# Mutations in a nanobody designed against an amidase domain-containing protein

Target, an amidase domain-containing protein: MRYERRQDAAYRAGQLAVTNLQAALALAGLVLPSLSNDGPVGCRGLVRLGGCSTDLANRLAEVIAAGAHALQDR

Starting nanobody, numbered sequentially along the chain: QVQLVESGGGLVQAGGSLRLSCAASGSISNIYVMGWYRQAPGKQREVVATSLGGSLTFYADSVKGRFTISRDNDKNTVDLQMNNLKPEDTADYYCRAITVNRDGEVYDYWGQGTQVTVSS

A model of the two together, with the target as the first chain:
């Protein structure tokens, strides 16, 4: 009933988050092979980032650091 | 393969408006990112706006509040509404699409460009 609506909303939030993250990663030329929507859990969204290679992790760190520096300069 | 065709460029007075449109065709079911970039004479290509697959959008600081990107999933188009145009907006405008296939391979596609000239 009402909490079923909250579970549906949490699931859709997870799908949107996965979609957004996949697209942002693709913009940087990256793919997280195990990225998935694992929710809902207790009517909250949950996204699993999953395992990845060390090379991918380092490349992701570089992109995040560059983005963080750009935001601080504003 | 994805093919991108831009339209809507032209000459406009400062303060005016233009709407650019980009139509995607081909293998369009796996397009994750669509966006607009521009290149002024003698300058490097720069991002103007991007539409990430969900509801997330990005705008360059120089166009924020003046430009609006919108994406139509039914028509497989991405549009850029450009308001309050300035001479600094004069450039070739390019549509970009990024796809990810089921093997996780990322492909990058560009249109041929459409010229926007803003006269003062």
């Amino acid at each position: 009933m009402r909490y079923e609506r909250r579970q549906d909303a949490a699931y859709r939030a997870g799908q949107l988050a996965v979609t957004n993250l996949q697209a942002a990663l693709a913009l940087a030329g990256l793919v997280l092979p195990s990225l998935s929507n694992d929710g809902p859990v207790g009517c909250r969204g949950l996204v699993r980032l999953g395992g990845c290679s060390t090379d991918l992790a380092n490349r992701l760190a570089e992109v995040i650091a560059a983005g963080a520096h750009a935001l601080q300069d504003r | 393969q994805v093919q991108l065709v831009e339209s809507g460029g032209g000459l406009v007075q400062a303060g005016g408006s233009l709407r650019l449109s980009c139509a995607a065709s081909g293998s369009i079911s796996n397009i994750y990112v669509m966006g607009w970039y521009r290149q002024a004479p003698g300058k490097q290509r720069e991002v103007v706006a991007t539409s990430l697959g969900g509801s997330l959008t990005f705008y360059a600081d120089s166009v924020k509040g003046r430009f609006t990107i919108s994406r139509d999933n039914d028509k497989n188009t991405v549009d850029l509404q450009m308001n309050n145009l300035k001479p600094e907006d004069t450039a070739d405008y390019y549509c970009r699409a990024i796809t990810v296939n089921r093997d996780g391979e990322v492909y990058d596609y560009w249109g041929q460009g459409t010229q926007v000239t803003v006269s003062s």

All structures were predicted, and the changes in binding came from a computational assessment of those structures rather than from measurement.

## Step 1: L52I

L52I, in CDR2, was predicted to strengthen binding greatly, and the variant became the running best. The binder's Leu52 had rested against Ala23 and Ala24 on a target helix. Ile52 kept both contacts and added target Leu27, while binder Val106 gained contact with target Ala26. Isoleucine branches closer to the backbone than leucine, and that shape may have suited the small alanines, so the added contacts need not have been the cause.

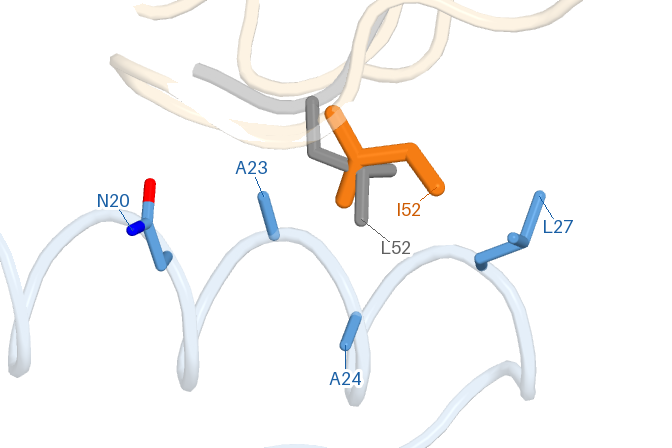
L52I beside target Asn20, Ala23, Ala24 and Leu27, with the old side chain gray, the new one orange and target residues blue. Throughout, dashed lines are the polar contacts of just the one model drawn; the text follows the consensus of the predictions, so the two can differ.

## Step 2: Y32M, I52L, I98M and V106F

Predicted affinity fell sharply with Y32M, I52L, I98M and V106F. In the running best, Tyr32 of CDR1 hydrogen-bonded to target Gln22, while Ile98 and Val106 of CDR3 together covered target Ala26, Leu27 and Gly29. The variant could not be placed reliably, leaving its contacts unknown. Restoring Leu52 probably contributed, although the mutations could not be separated.

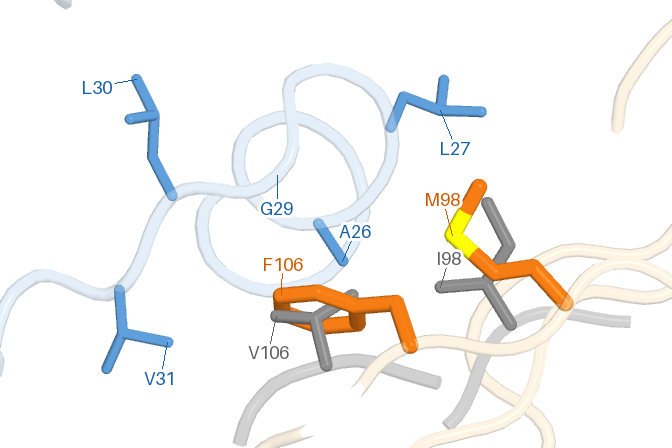
V106F and I98M with target Ala26, Leu27, Gly29, Leu30 and Val31.

## Step 3: G53S

G53S alone greatly reduced predicted binding. The binder's Gly53 had only grazed target Thr19, Asn20 and Ala23, and no dependable complex emerged with serine. Glycine may have been needed to bring CDR2 close to the helix or to permit the loop's backbone shape.

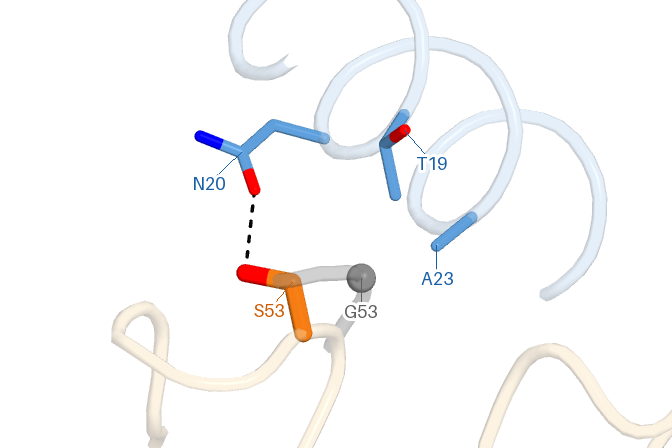
G53S near target Thr19, Asn20 and Ala23.

## Step 4: I52A, I98V, V100K and V106M

Together, I52A, I98V, V100K and V106M were predicted to weaken binding severely. The variant's position on the target was uncertain. Shortening binder Ile52 and Ile98 plausibly removed nonpolar packing around target Leu27, but the step also put a charge near target Ala26 and Val31 and a longer, flexible side chain near Gly29.

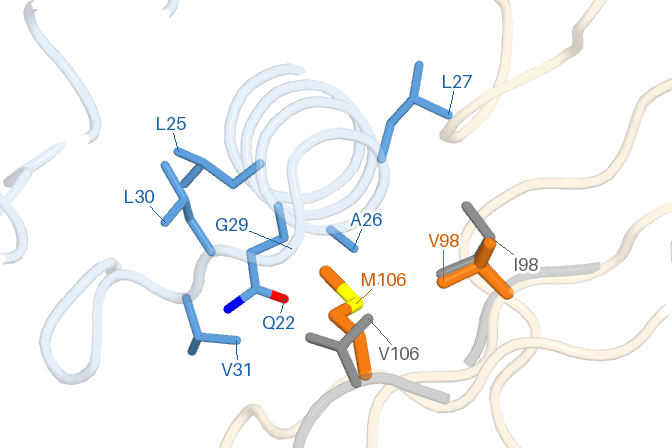
V106M and I98V laid onto the earlier design's pose, near target Ala26, Leu27, Gly29 and Val31.

## Step 5: Y32R, I52A, S55E and L56Y

The combination of Y32R, I52A, S55E and L56Y left predicted affinity far below the running best. The binder's Ser55 had touched target Leu16 and formed backbone and side-chain hydrogen bonds with target Asn20, against which binder Leu56 also lay. Larger residues might have disrupted this arrangement, but without a trustworthy model of the complex the cause remained open.

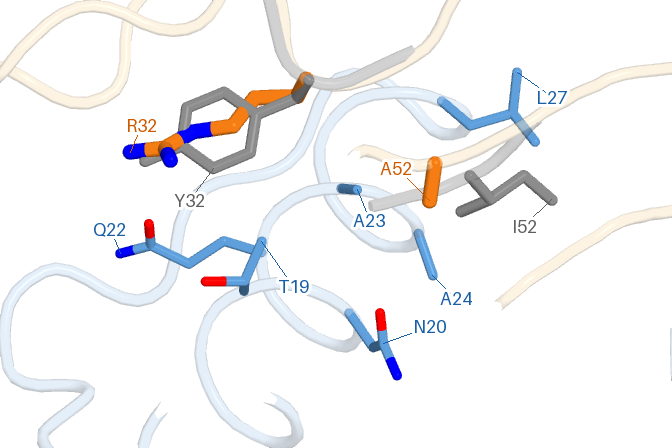
I52A and Y32R overlaid on the earlier design's pose, near target Gln22, Ala23, Ala24 and Leu27.

## Step 6: R96L

Predicted binding was much reduced by R96L in CDR3. The binder's Arg96 had made only marginal contact with target Leu27, and Leu96 made no consistent contact. The contacts did not explain the loss; arginine may have supported the loop's conformation.

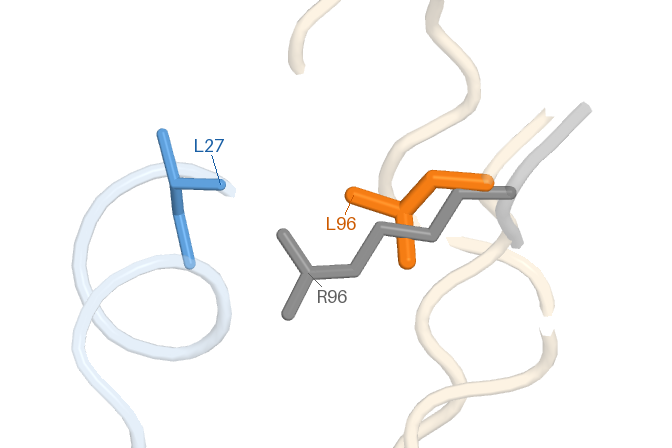
R96L with target Leu27.

## Step 7: Y32L, S55Q, L56I and I98V

Y32L, S55Q, L56I and I98V were predicted to weaken binding and were not retained. The binder's Leu32 still met target Gln22 and Ala23 but lacked tyrosine's hydrogen bond. Gln55 lost the hydrogen bonds to target Asn20, although Ile56 stayed against that residue. Val98 kept target Ala26 but no longer reached Leu27. Any of these losses could have contributed.

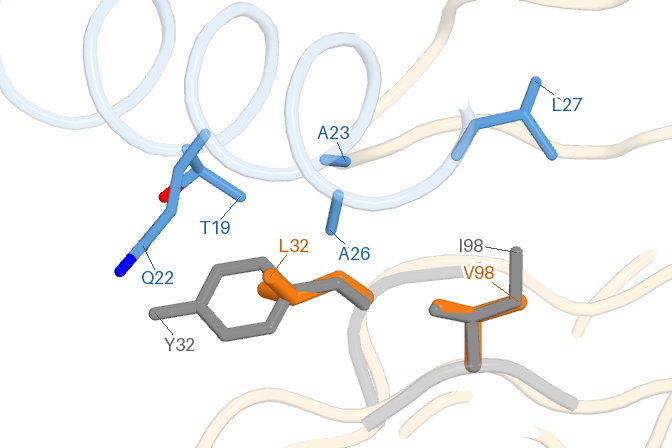
Y32L and I98V with target Thr19, Gln22, Ala23, Ala26 and Leu27.

## Step 8: V106I

Predicted affinity rose with V106I, which joined L52I in the running best. The binder's Val106 had contacted target Ala26 and Gly29, whereas Ile106 gave up Ala26 and lay along Gly29, Leu30 and Val31. Its extra carbon probably let it cover more of this nonpolar loop beyond the helix.

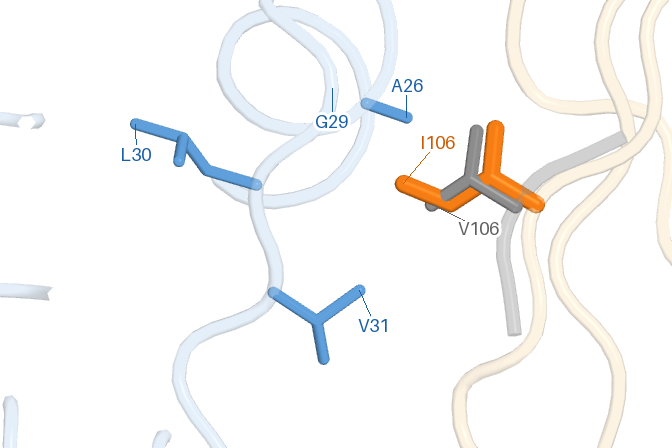
V106I beside target Ala26, Gly29, Leu30 and Val31.

## Step 9: Y32K, G53S, S55N and L56I

A large fall in predicted affinity followed Y32K, G53S, S55N and L56I. The binder's Lys32 formed a hydrogen bond to target Gln22 but lost tyrosine's packing against Thr19 and Gln22. Ser53 gained a hydrogen bond to target Asn20, and Ile56 kept its contact there, but binder positions 54 and 55 lost their bonds to that residue. The new bonds apparently did not compensate, consistent with the earlier result for G53S alone.

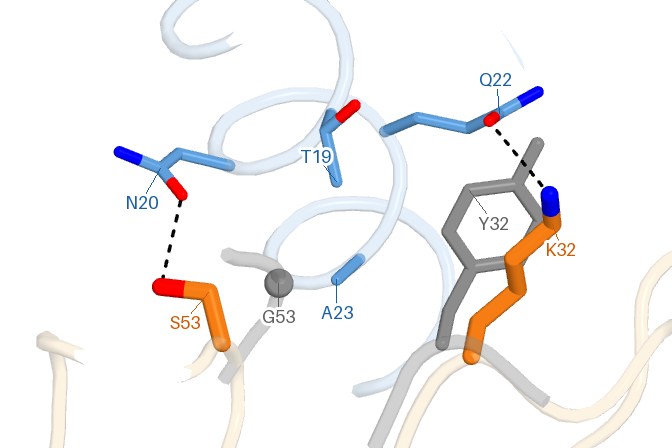
Y32K and G53S with target Thr19, Asn20, Gln22 and Ala23.

## Step 10: Y32Q, G54A, S55T and L56I

With Y32Q, G54A, S55T and L56I, predicted binding was improved, and all four entered the running best. The binder's Gln32 kept target Gln22 and Ala23 while exchanging Thr19 for Ala26. Ala54 picked up target Thr19 and preserved the backbone hydrogen bond to Asn20. Thr55 lost contact with target Leu16 but retained a hydroxyl and the bonds to Asn20, where Ile56 packed as leucine had. Adding packing around intact hydrogen bonds may explain the gain, though no single mutation could be credited.

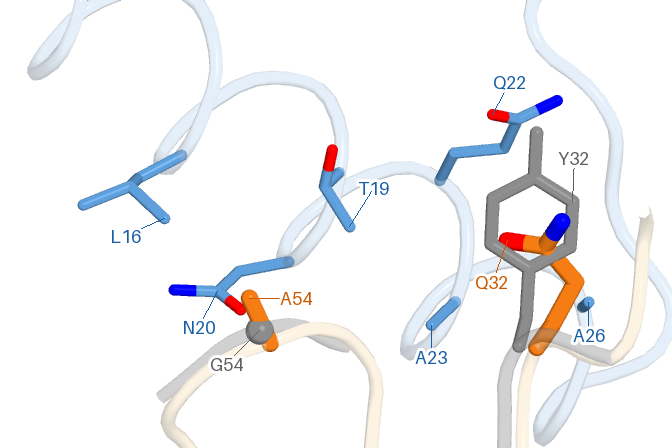
Y32Q and G54A near target Thr19, Asn20, Gln22, Ala23 and Ala26.

## Step 11: V33F

V33F, in CDR1, was predicted to weaken binding substantially. The binder's Val33 had fitted against target Ala23 and Leu27, but Phe33 kept only Leu27. The aromatic ring was probably too bulky to sit as closely against the helix.

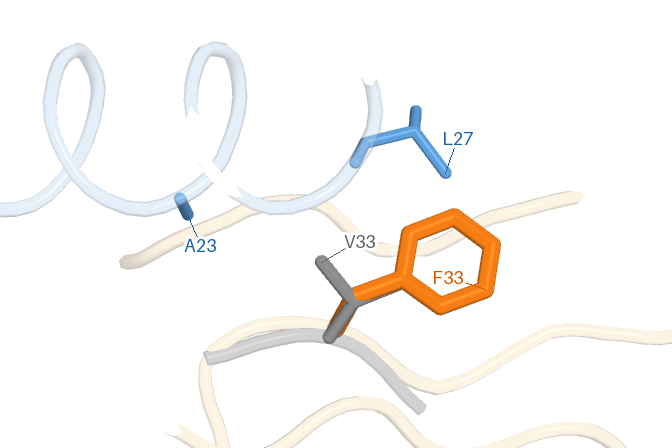
V33F beside target Ala23 and Leu27.

## Step 12: T55D, I98Q, G104A and I106K

Predicted affinity dropped steeply with T55D, I98Q, G104A and I106K. No reliable binding geometry was obtained. Glutamine and lysine were probably poor replacements for isoleucines covering the target's nonpolar surface from Ala26 to Val31. The step also removed the hydroxyl facing target Asn20 and enlarged a glycine near target Val31, so the cause was not isolated.

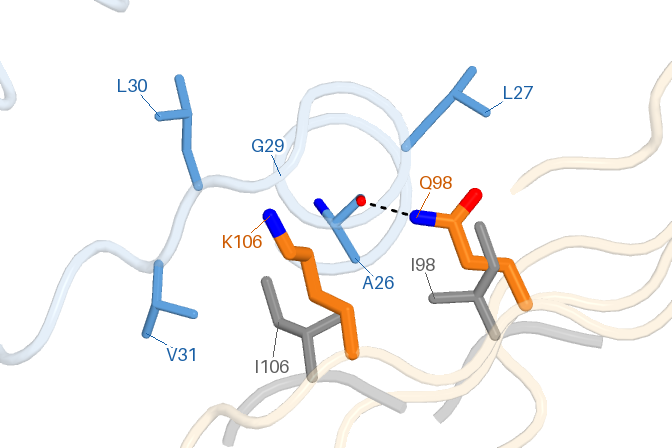
I106K and I98Q with target Ala26, Leu27, Gly29, Leu30 and Val31.

## Step 13: D103Y

D103Y left predicted binding essentially unchanged and was not carried forward. Neither aspartate nor tyrosine at this CDR3 position made lasting contact with the target, which probably explains why such different side chains were tolerated.

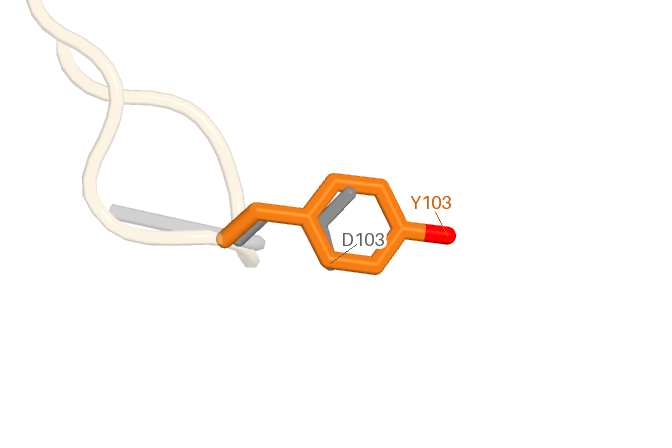
D103Y, with no target residue close enough to be drawn.

## Step 14: I52V

Predicted affinity stayed about level with I52V, and the running best kept Ile52. Valine held target Ala23 and Ala24 but lost Leu27. This suggested that the earlier gain over leucine owed more to branching near the backbone, which valine and isoleucine share, than to reaching Leu27.

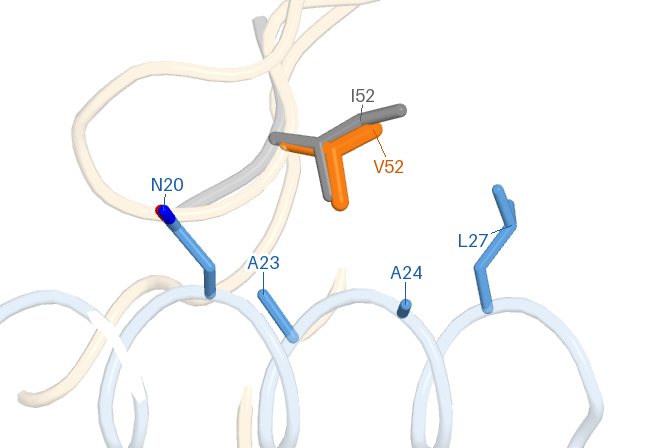
I52V beside target Asn20, Ala23, Ala24 and Leu27.

## Step 15: G53K

G53K sharply reduced predicted binding. The binder's Lys53 packed against target Thr19, which glycine had only brushed, and Thr55 gained contact with target Leu16. These additions did not account for the loss. As with serine, a side chain here may have strained the loop or hindered its approach.

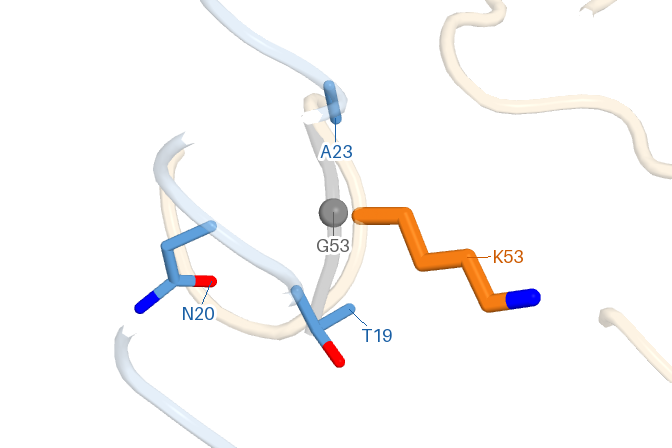
G53K near target Thr19, Asn20 and Ala23.

## Step 16: T55V

T55V was predicted to weaken binding greatly. The binder's Val55 only skimmed target Leu16 and Asn20, the hydrogen bonds made by Thr55 disappeared, and binder Ala54 lost contact with target Thr19. Because valine resembles threonine with a methyl replacing the hydroxyl, the result suggested that this hydroxyl helped anchor CDR2.

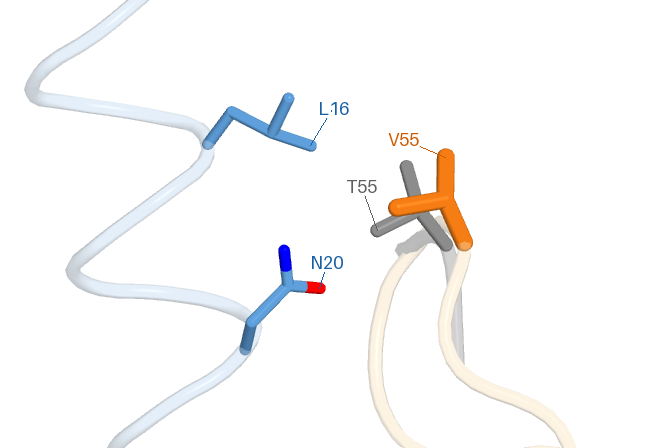
T55V beside target Leu16 and Asn20.

## Final design: Y32Q, L52I, G54A, S55T, L56I and V106I

The best design overall combined the mutations from steps 1, 8 and 10. Its predicted binding was greatly improved over the start, and its interface was modelled with confidence.

Final sequence: QVQLVESGGGLVQAGGSLRLSCAASGSISNIQVMGWYRQAPGKQREVVATSIGATITFYADSVKGRFTISRDNDKNTVDLQMNNLKPEDTADYYCRAITVNRDGEIYDYWGQGTQVTVSS

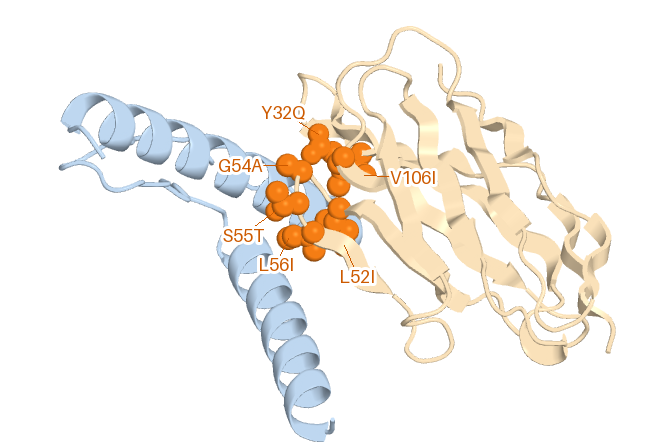
The whole final complex, with the target pale blue, the binder pale orange and side chains that differ from the start as orange spheres.

## What the predictions favored

The predictions favored compact, branched, nonpolar side chains against the target's helical patch of Ala23, Ala24, Ala26 and Leu27. The binder supplied Val33, Ile98 and either isoleucine or valine at position 52, while Ile106 extended the packing onto target Gly29, Leu30 and Val31.

At target Asn20, they favored hydrogen bonding: backbone bonds involving binder positions 54 and 55, and a small hydroxyl-bearing residue, threonine or serine, at 55. Glycine was preferred at binder position 53. The binder's Gln32, Ala54 and Ile56 provided surrounding packing, but were favored only as a group with Thr55.

The predictions argued against serine or lysine at binder position 53, phenylalanine at 33, leucine at 52 or 96, and loss of the hydroxyl at 55. Shortening Ile98 or placing polar or charged residues at 98 and 106 also appeared unfavorable, although that evidence came only from combined mutations.